# Reshaping an antibody interface with a VapC toxin

The target is a bacterial VapC family toxin from a type II toxin-antitoxin system.

Target sequence: MNMRRFPKMHVFDANALIAWLRNEPGADEVRKLLLTSPICMAHAINYCEVFYDMIRVEGEEAAQKAMDDLQEVGVTYRDDMNITLCQTAGHIKAVFKRVSLADCFAMALAKQEGATLVTSDHHEFDPLVDKGICKIQFFR

Starting antibody Fv, numbered sequentially along each chain: VH: EVQLQESGPGLVKPSQSLSLTCTVTGYTITNVVIRNWLRQLPGNKLEWMGYIKSKRMIDYNPSLKRRISITRDTSKNQFFLQLNSVTTEDTATYYCARIAFDGFKTDYYWGQGTSVTVSS VL: DIQMTQTTSSLSASLGDRVTISCRASQDIEDLLNWYQQKPDGTVKLLIYYASRLYSGVPSRFSGSGSGTDYSLTISNLDQDDIATYFCQQLDGLPSTFGGGTKLEIK

Here is the predicted structure of the unmutated complex.
């Protein structure tokens, strides 16, 4: 099968990945996206956020297991850090002060790929929904 | 060129366990793989039984959840169905199916099907 | 569970005809719907995924349409090889469920 026609693509922020890993509210919606989306990815910075959150809550061994689980389930690790992506993230951060830099990179990656950003952070992202930057899907 | 073949006993007695193997051969995508078991009951009724994608991503049909187990052996490119405590209502043709993605293309193949009768 | 209804269980048509097979979901399934062909020997093949996307290797005379709760498979220029039973499947909800099938016969 060739996926040359507009495949569904999703970029996950750290909260979405953590919700799935820890079976928090909204985990079933993230699980459905992981199953039905042919292309799932997360920026390296958001992977880092999952890692340090898991260390803090459950320790180093659990954090490493979480990284392995994300890669096994098919969440592609994206370490894009070229000038263009950084400037896109920077423009988002400059205009939308409340959006964390990590989430600006997630959004920049989603924009670059034509993907939908999956998040639970209404406080950060509600103001951006209609700005045409990328599609945003709230899993809770 | 990708082929899936179900194998296992064609006759199982009530209250016993049904065990089936799906063997995948030929060139295939290995990046992201979803391995399904399905069955066709009398009257052409197709039923999704469950899938395994990863250690943490396995789902079963709630109607079977207490009796079903799906496992895999990726080194042999095989996956397995176990259905415990069978009754005559488990008489069906059983299919395995495999969805695989490499980021550019999707392969989706069904096995040929194997008939299983549950009878005394 | 999401119920999938194919109200037509059997359909008879002539070579060269165009037929449409309907499938209705009990709730919005957001285009997460596949169409399958099951030949008389039991062989099952995917035809359409995501409601309207043609699977690789499937002839273009097959097409899928619909949205929300109402979906259709259209087969144009019917061929003897199209004698089969056609099933829809929703992949939006757990458990995934199938329609009851539509058997196509050629007069």
């Amino acid at each position: 099968m060739n996926m040359r026609r507009f495949p569904k693509m999703h970029v996950f922020d750290a909260n979405a990945l953590i919700a799935w890993l820890r079976n928090e509210p909204g985990a079933d919606e993230v699980r459905k996206l992981l199953l039905t989306s042919p292309i799932c990815m997360a920026h390296a910075i958001n992977y880092c956020e999952v890692f340090y959150d898991m260390i803090r809550v459950e320790g180093e061994e659990a954090a490493q297991k979480a990284m392995d689980d994300l890669q096994e389930v098919g969440v592609t690790y994206r370490d894009d850090m070229n000038i263009t992506l950084c400037q896109t993230a920077g423009h988002i951060k400059a205009v939308f002060k409340r959006v964390s830099l990590a989430d600006c990179f997630a959004m920049a990656l989603a924009k670059q790929e034509g993907a939908t950003l999956v998040t639970s952070d209404h406080h950060e992202f509600d103001p951006l929904v209609d700005k045409g930057i990328c599609k945003i899907q709230f899993f809770r | 060129e990708v082929q899936l073949q179900e194998s296992g006993p064609g006759l199982v007695k009530p209250s016993q366990s049904l065990s089936l193997t799906c063997t995948v051969t030929g060139y295939t995508i290995t990046n992201v793989v979803i391995r399904n078991w399905l069955r066709q009951l009398p009257g052409n009724k197709l039923e999704w039984m469950g899938y395994i994608k990863s250690k943490r991503m396995i789902d079963y049909n709630p109607s079977l959840k207490r009796r079903i187990s799906i496992t895999r052996d990726t080194s042999k490119n095989q996956f397995f169905l176990q259905l415990n405590s069978v009754t005559t209502e488990d008489t069906a043709t059983y299919y395995c199916a495999r969805i695989a993605f490499d980021g550019f293309k999707t392969d989706y193949y069904w096995g040929q099907g194997t008939s299983v009768t549950v009878s005394s | 569970d999401i119920q999938m209804t194919q109200t037509t269980s059997s359909l008879s048509a002539s070579l060269g005809d165009r037929v449409t097979i309907s499938c209705r979901a009990s709730q919005d399934i957001e285009d997460l719907l596949n169409w399958y062909q099951q030949k008389p020997d039991g062989t099952v093949k995917l035809l359409i995924y995501y409601a309207s996307r043609l699977y690789s290797g499937v002839p273009s005379r097959f097409s899928g349409s619909g949205s929300g709760t109402d979906y259709s498979l259209t087969i144009s220029n019917l061929d003897q090889d199209d004698i089969a039973t056609y099933f829809c499947q929703q992949l939006d909800g757990l458990p995934s469920t199938f329609g009851g099938g539509t058997k196509l016969e050629i007069k």

All structures and binding changes here are computed predictions, and none has been checked by experiment.

## The light-chain edge and the heavy-chain loops

The first variant combines heavy-chain F104L with light-chain Y50H/R53S. F104 has no steady contact, Y50 touches target K8 and hydrogen-bonds to the T36 backbone, and R53 bonds to the backbone of target F6. Predicted binding is unchanged, so the starting design remains the current lead. Both hydrogen bonds disappear, suggesting that they contribute little.

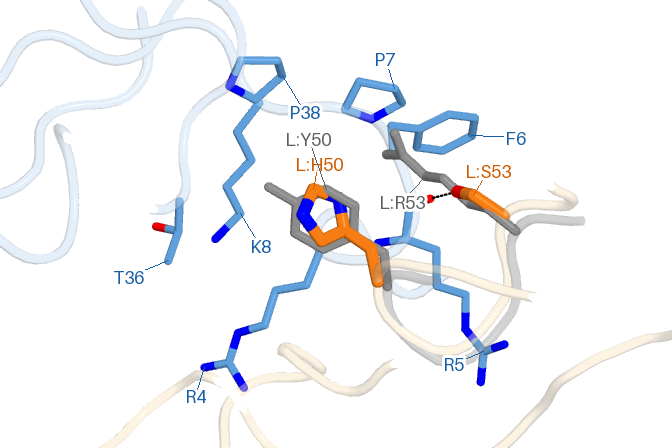
Light-chain Y50H/R53S near target F6, K8 and T36, with old side chains gray, new ones orange and target residues blue. Here and below, any dashes link polar atoms that lie close in one sampled model; the discussion ignores those that don't recur across predictions.

Heavy-chain K53F/D59E/F101K alters K53, which bonds to the target backbone at L34 and V73; D59, which pairs with target R31; and F101, which rests on target P38. This variant is predicted to bind far better and becomes the current lead. In a shifted pose, F53 lies against target L35 and V73, E59 keeps the salt bridge, and K101 bonds to the target backbone at L34, L35 and S37. The ring plausibly suits the nonpolar patch, while lysine suits carbonyls exposed at a helix end, though no substitution can be credited alone.

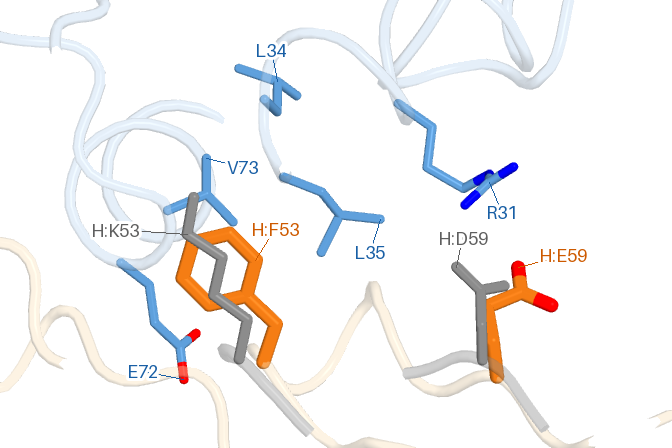
Heavy-chain K53F/D59E beside target R31, L35 and V73.

Next come heavy-chain R56K/F104L and light-chain R53K. R56 contacts target W20 and L21 and pairs with D69, F104 touches target I39, and R53 meets target F6 and P7. The prediction shows no clear change, and the current lead stays. K56 keeps the packing without the salt bridge, which may therefore be dispensable.

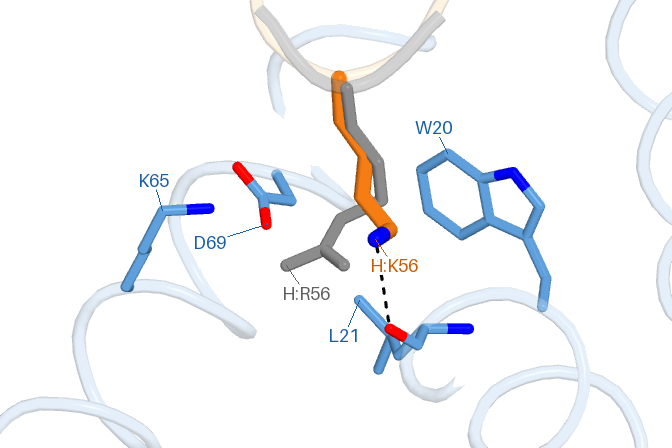
Heavy-chain R56K with target W20, L21 and D69.

Heavy-chain F53L/G103D replaces the ring on target L35 and V73 and a glycine that grazes target P38 and I39. Predicted binding is greatly reduced. L53 reaches V73 but not L35, and D103 finds no charged partner. Lost packing or the cost of a poorly placed acid could be responsible.

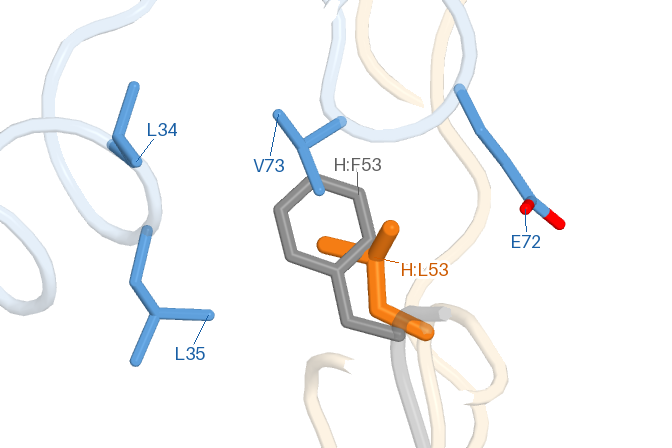
Heavy-chain F53L near target L35 and V73.

Heavy-chain S54K/K101S is paired with light-chain L91V. S54 sits against target E72, K101 holds the target backbone, and L91 brushes target T36. The variant comes out far behind in the prediction. Its pose cannot be placed reliably, so contacts offer no explanation, although serine is probably too short to replace lysine's bonds.

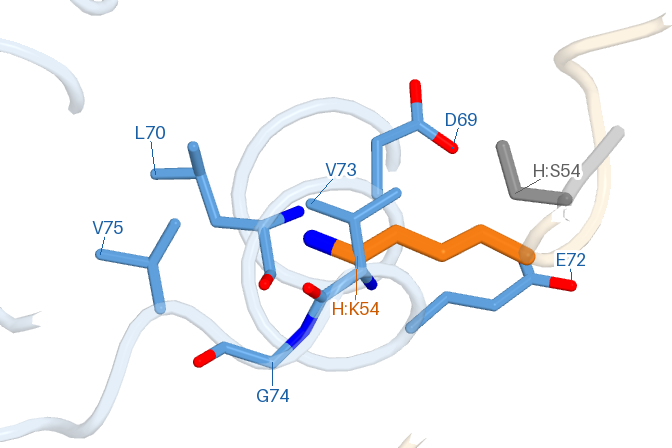
Heavy-chain S54K laid onto the earlier design's pose, near target D69, E72 and V73.

## Around target R31, K32 and the neighboring helices

Heavy-chain I29N accompanies light-chain D92N. I29 has no lasting target contact, while D92 forms a salt bridge with target K32. Predicted binding is improved, and both substitutions enter the current lead. N92 hydrogen-bonds to K32, light-chain E30 takes over the salt bridge, and heavy-chain F104 gains contact with target M9 and P38. These rearrangements may explain the gain, but neither substitution is tested alone.

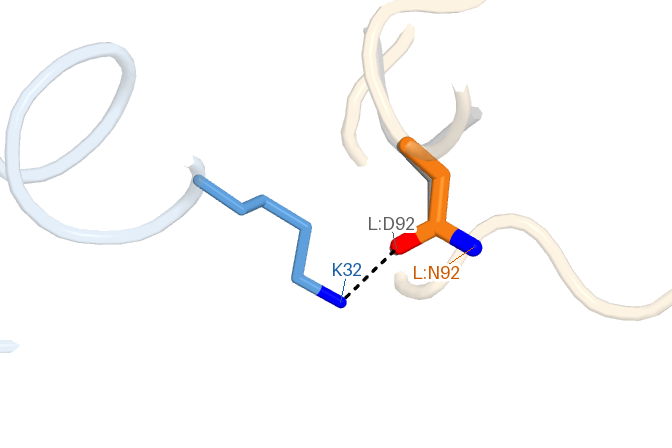
Light-chain D92N beside target K32.

Heavy-chain F53W/E59D enlarges the ring on target L35 and V73 and shortens the acid paired with target R31. The pair is predicted to destabilize the complex. D59 retains the bridge and W53 adds contacts, but heavy-chain I34 loses target L35 and heavy-chain K101 loses its bond to target L34. The larger ring may displace its neighbors.

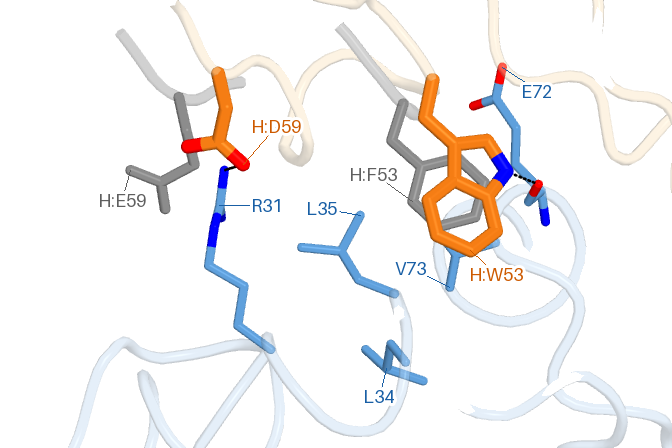
Heavy-chain F53W/E59D with target R31, L34, L35, E72 and V73.

Heavy-chain R56K returns, now with light-chain L32Q. The arginine contacts target W20, L21 and D69, and the leucine touches target K32 and T36. Predicted binding holds level, leaving the current lead in place. Q32 keeps the T36 contact, and K56 again preserves packing and a bond to the L21 backbone, which seem to matter more than the salt bridge.

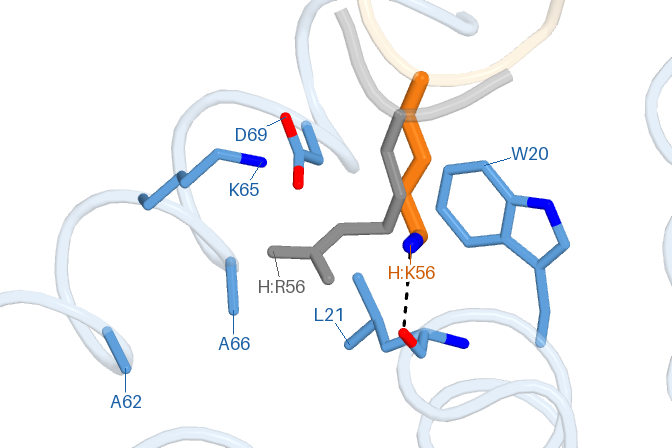
Heavy-chain R56K among target W20, L21, K65 and D69.

## Heavy-chain contacts near target P38 and E72

In heavy-chain K55N/K101E/F104I, the original K55 skims target D69 and E72, K101 bonds to the target backbone, and F104 covers target M9, P38 and I39. This variant is predicted to bind much worse, and no dependable pose emerges. One possible cause is that glutamate cannot donate hydrogen bonds to backbone carbonyls.

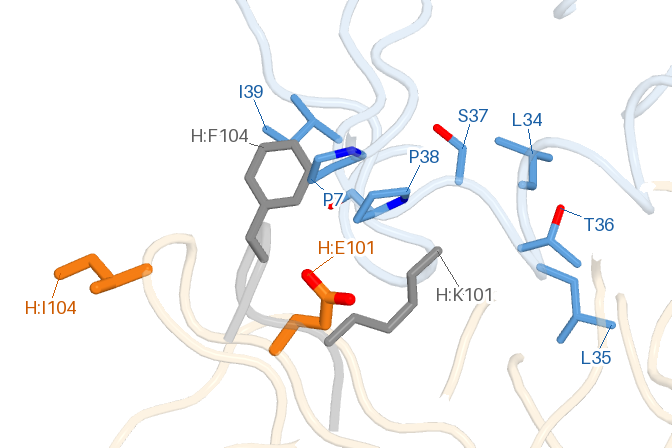
Heavy-chain K101E/F104I near target L34, L35, S37, P38 and I39.

Heavy-chain S54N and light-chain N92H change the serine against target E72 and the asparagine bonded to target K32. Predicted binding is reduced. Both new residues hydrogen-bond to those same partners, but K32 loses its salt bridge with light-chain E30 and its packing with light-chain L32. The new bonds may not repay those losses.

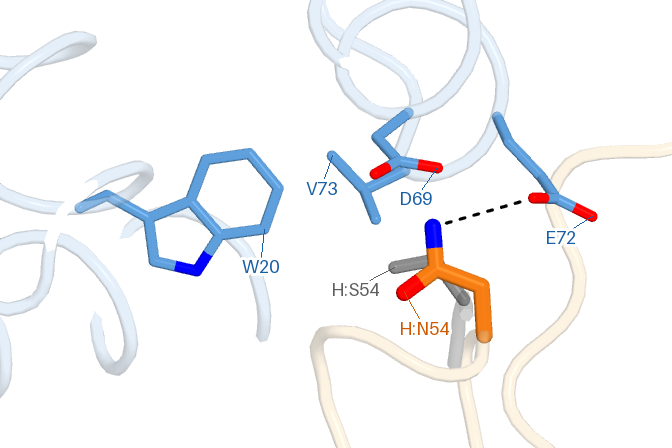
Heavy-chain S54N beside target D69 and E72.

Heavy-chain I34V/S54N/G103T alters residues that touch target L35, touch target E72 and graze target P38 and I39, respectively. The prediction puts it far behind the current lead. V34 still meets L35 and N54 bonds to target D69 and E72, but heavy-chain F104 leaves target M9 and P38. Threonine may disturb a loop shape that glycine allows.

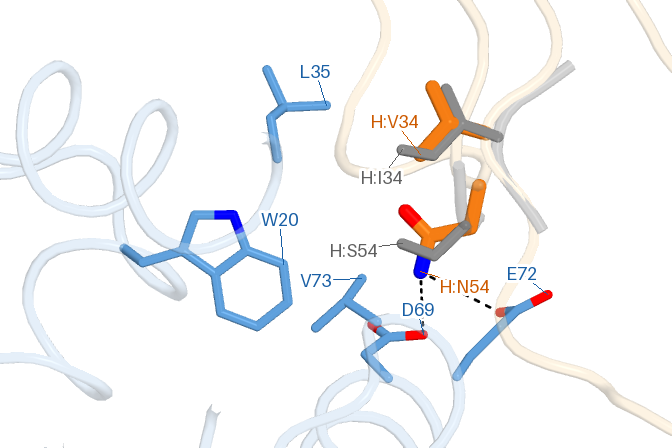
Heavy-chain I34V/S54N with target L35, D69 and E72.

Heavy-chain K101R/G103W enlarges both the lysine bonded to target L34, L35 and S37 and the glycine near target P38. It is predicted to bind worse. R101 trades the L35 backbone bond for one to target V73, and W103 settles on P38 while heavy-chain F104 loses target M9 and P38. The added bulk appears to compete with existing contacts.

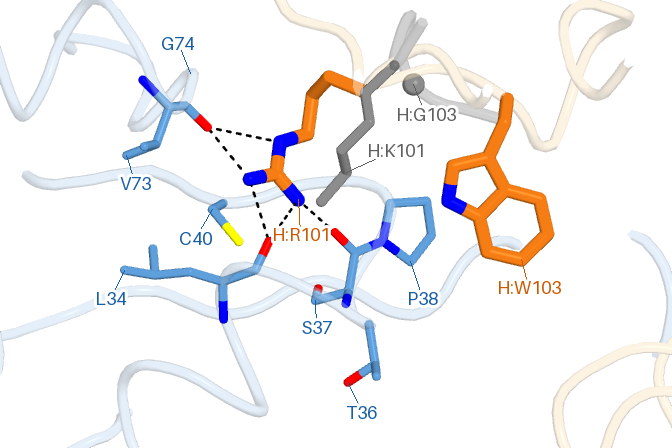
Heavy-chain K101R/G103W near target L34, S37, P38 and V73.

Heavy-chain I34V/S54R revisits the residues against target L35 and E72. Predicted binding falls sharply. Both contacts persist, but R54 forms no salt bridge, and heavy-chain R56 loses its packing against target W20 and its bond to the L21 backbone. Arginine may crowd the loop, although the smaller valine could also contribute.

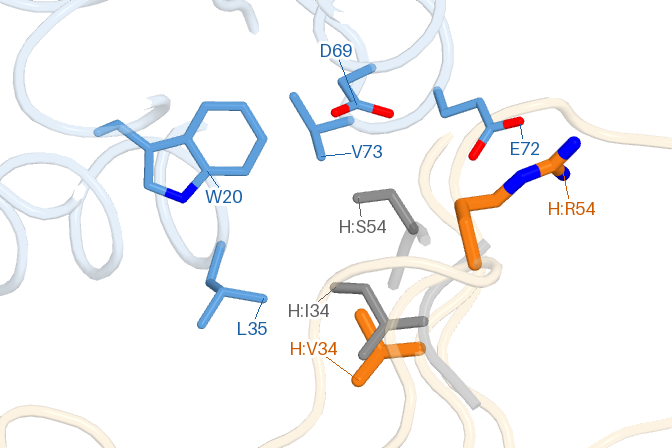
Heavy-chain I34V/S54R with target W20, L35 and E72.

## The target's N-terminal segment

Heavy-chain F104Y joins light-chain L32F/Y50W. F104 contacts target M9, P38 and I39, L32 touches target K32 and T36, and Y50 lies on target F6 and P7. The variant comes out behind in the prediction. Y104 exchanges P38 for target P7, F32 adds target L33, and W50 moves to target K8, H10, T36 and S37. These broader contacts do not readily explain the decline.

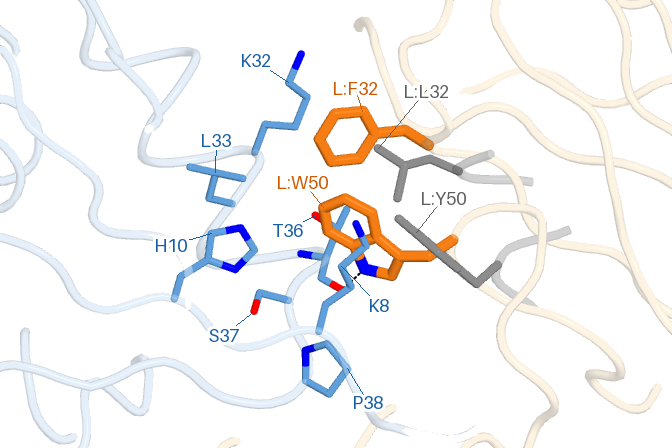
Light-chain L32F/Y50W near target K8, H10, K32, L33 and T36.

## The whole interface

The best design overall carries heavy-chain I29N/K53F/D59E/F101K and light-chain D92N, and is predicted to bind far better than the start.

Final sequence: VH: EVQLQESGPGLVKPSQSLSLTCTVTGYTNTNVVIRNWLRQLPGNKLEWMGYIFSKRMIEYNPSLKRRISITRDTSKNQFFLQLNSVTTEDTATYYCARIAKDGFKTDYYWGQGTSVTVSS VL: DIQMTQTTSSLSASLGDRVTISCRASQDIEDLLNWYQQKPDGTVKLLIYYASRLYSGVPSRFSGSGSGTDYSLTISNLDQDDIATYFCQQLNGLPSTFGGGTKLEIK

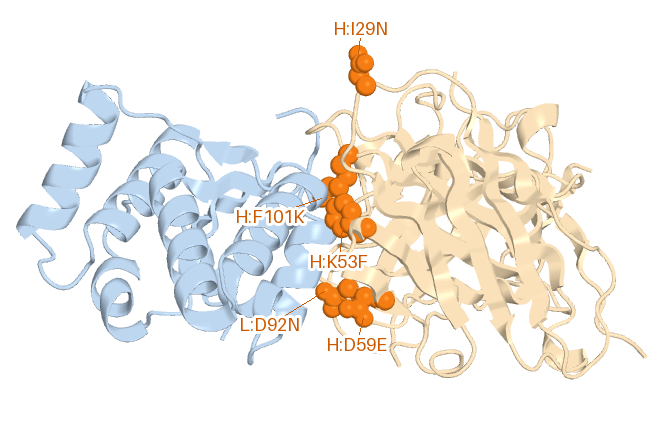
The final complex, with the target pale blue, the binder pale orange and side chains that differ from the start as orange spheres.

The predictions favor nonpolar cover for target L35 and V73, supplied by heavy-chain F53 with I34, Y51 and M57, and a lysine at heavy-chain 101 to bond to the nearby backbone. They also favor an acid at heavy-chain 59 facing target R31, and light-chain N92 and E30 sharing target K32. Heavy-chain 56 accepts arginine or lysine, and the light-chain edge tolerates some smaller residues.

Because the substitutions come in groups, the cautions are inferences. Variants are predicted to bind worse when they enlarge heavy-chain S54 or G103, shorten heavy-chain I34, replace heavy-chain F53 or K101, or add aromatic bulk at the edge. The predictions favor preserving the fit of neighboring residues over simply adding contacts.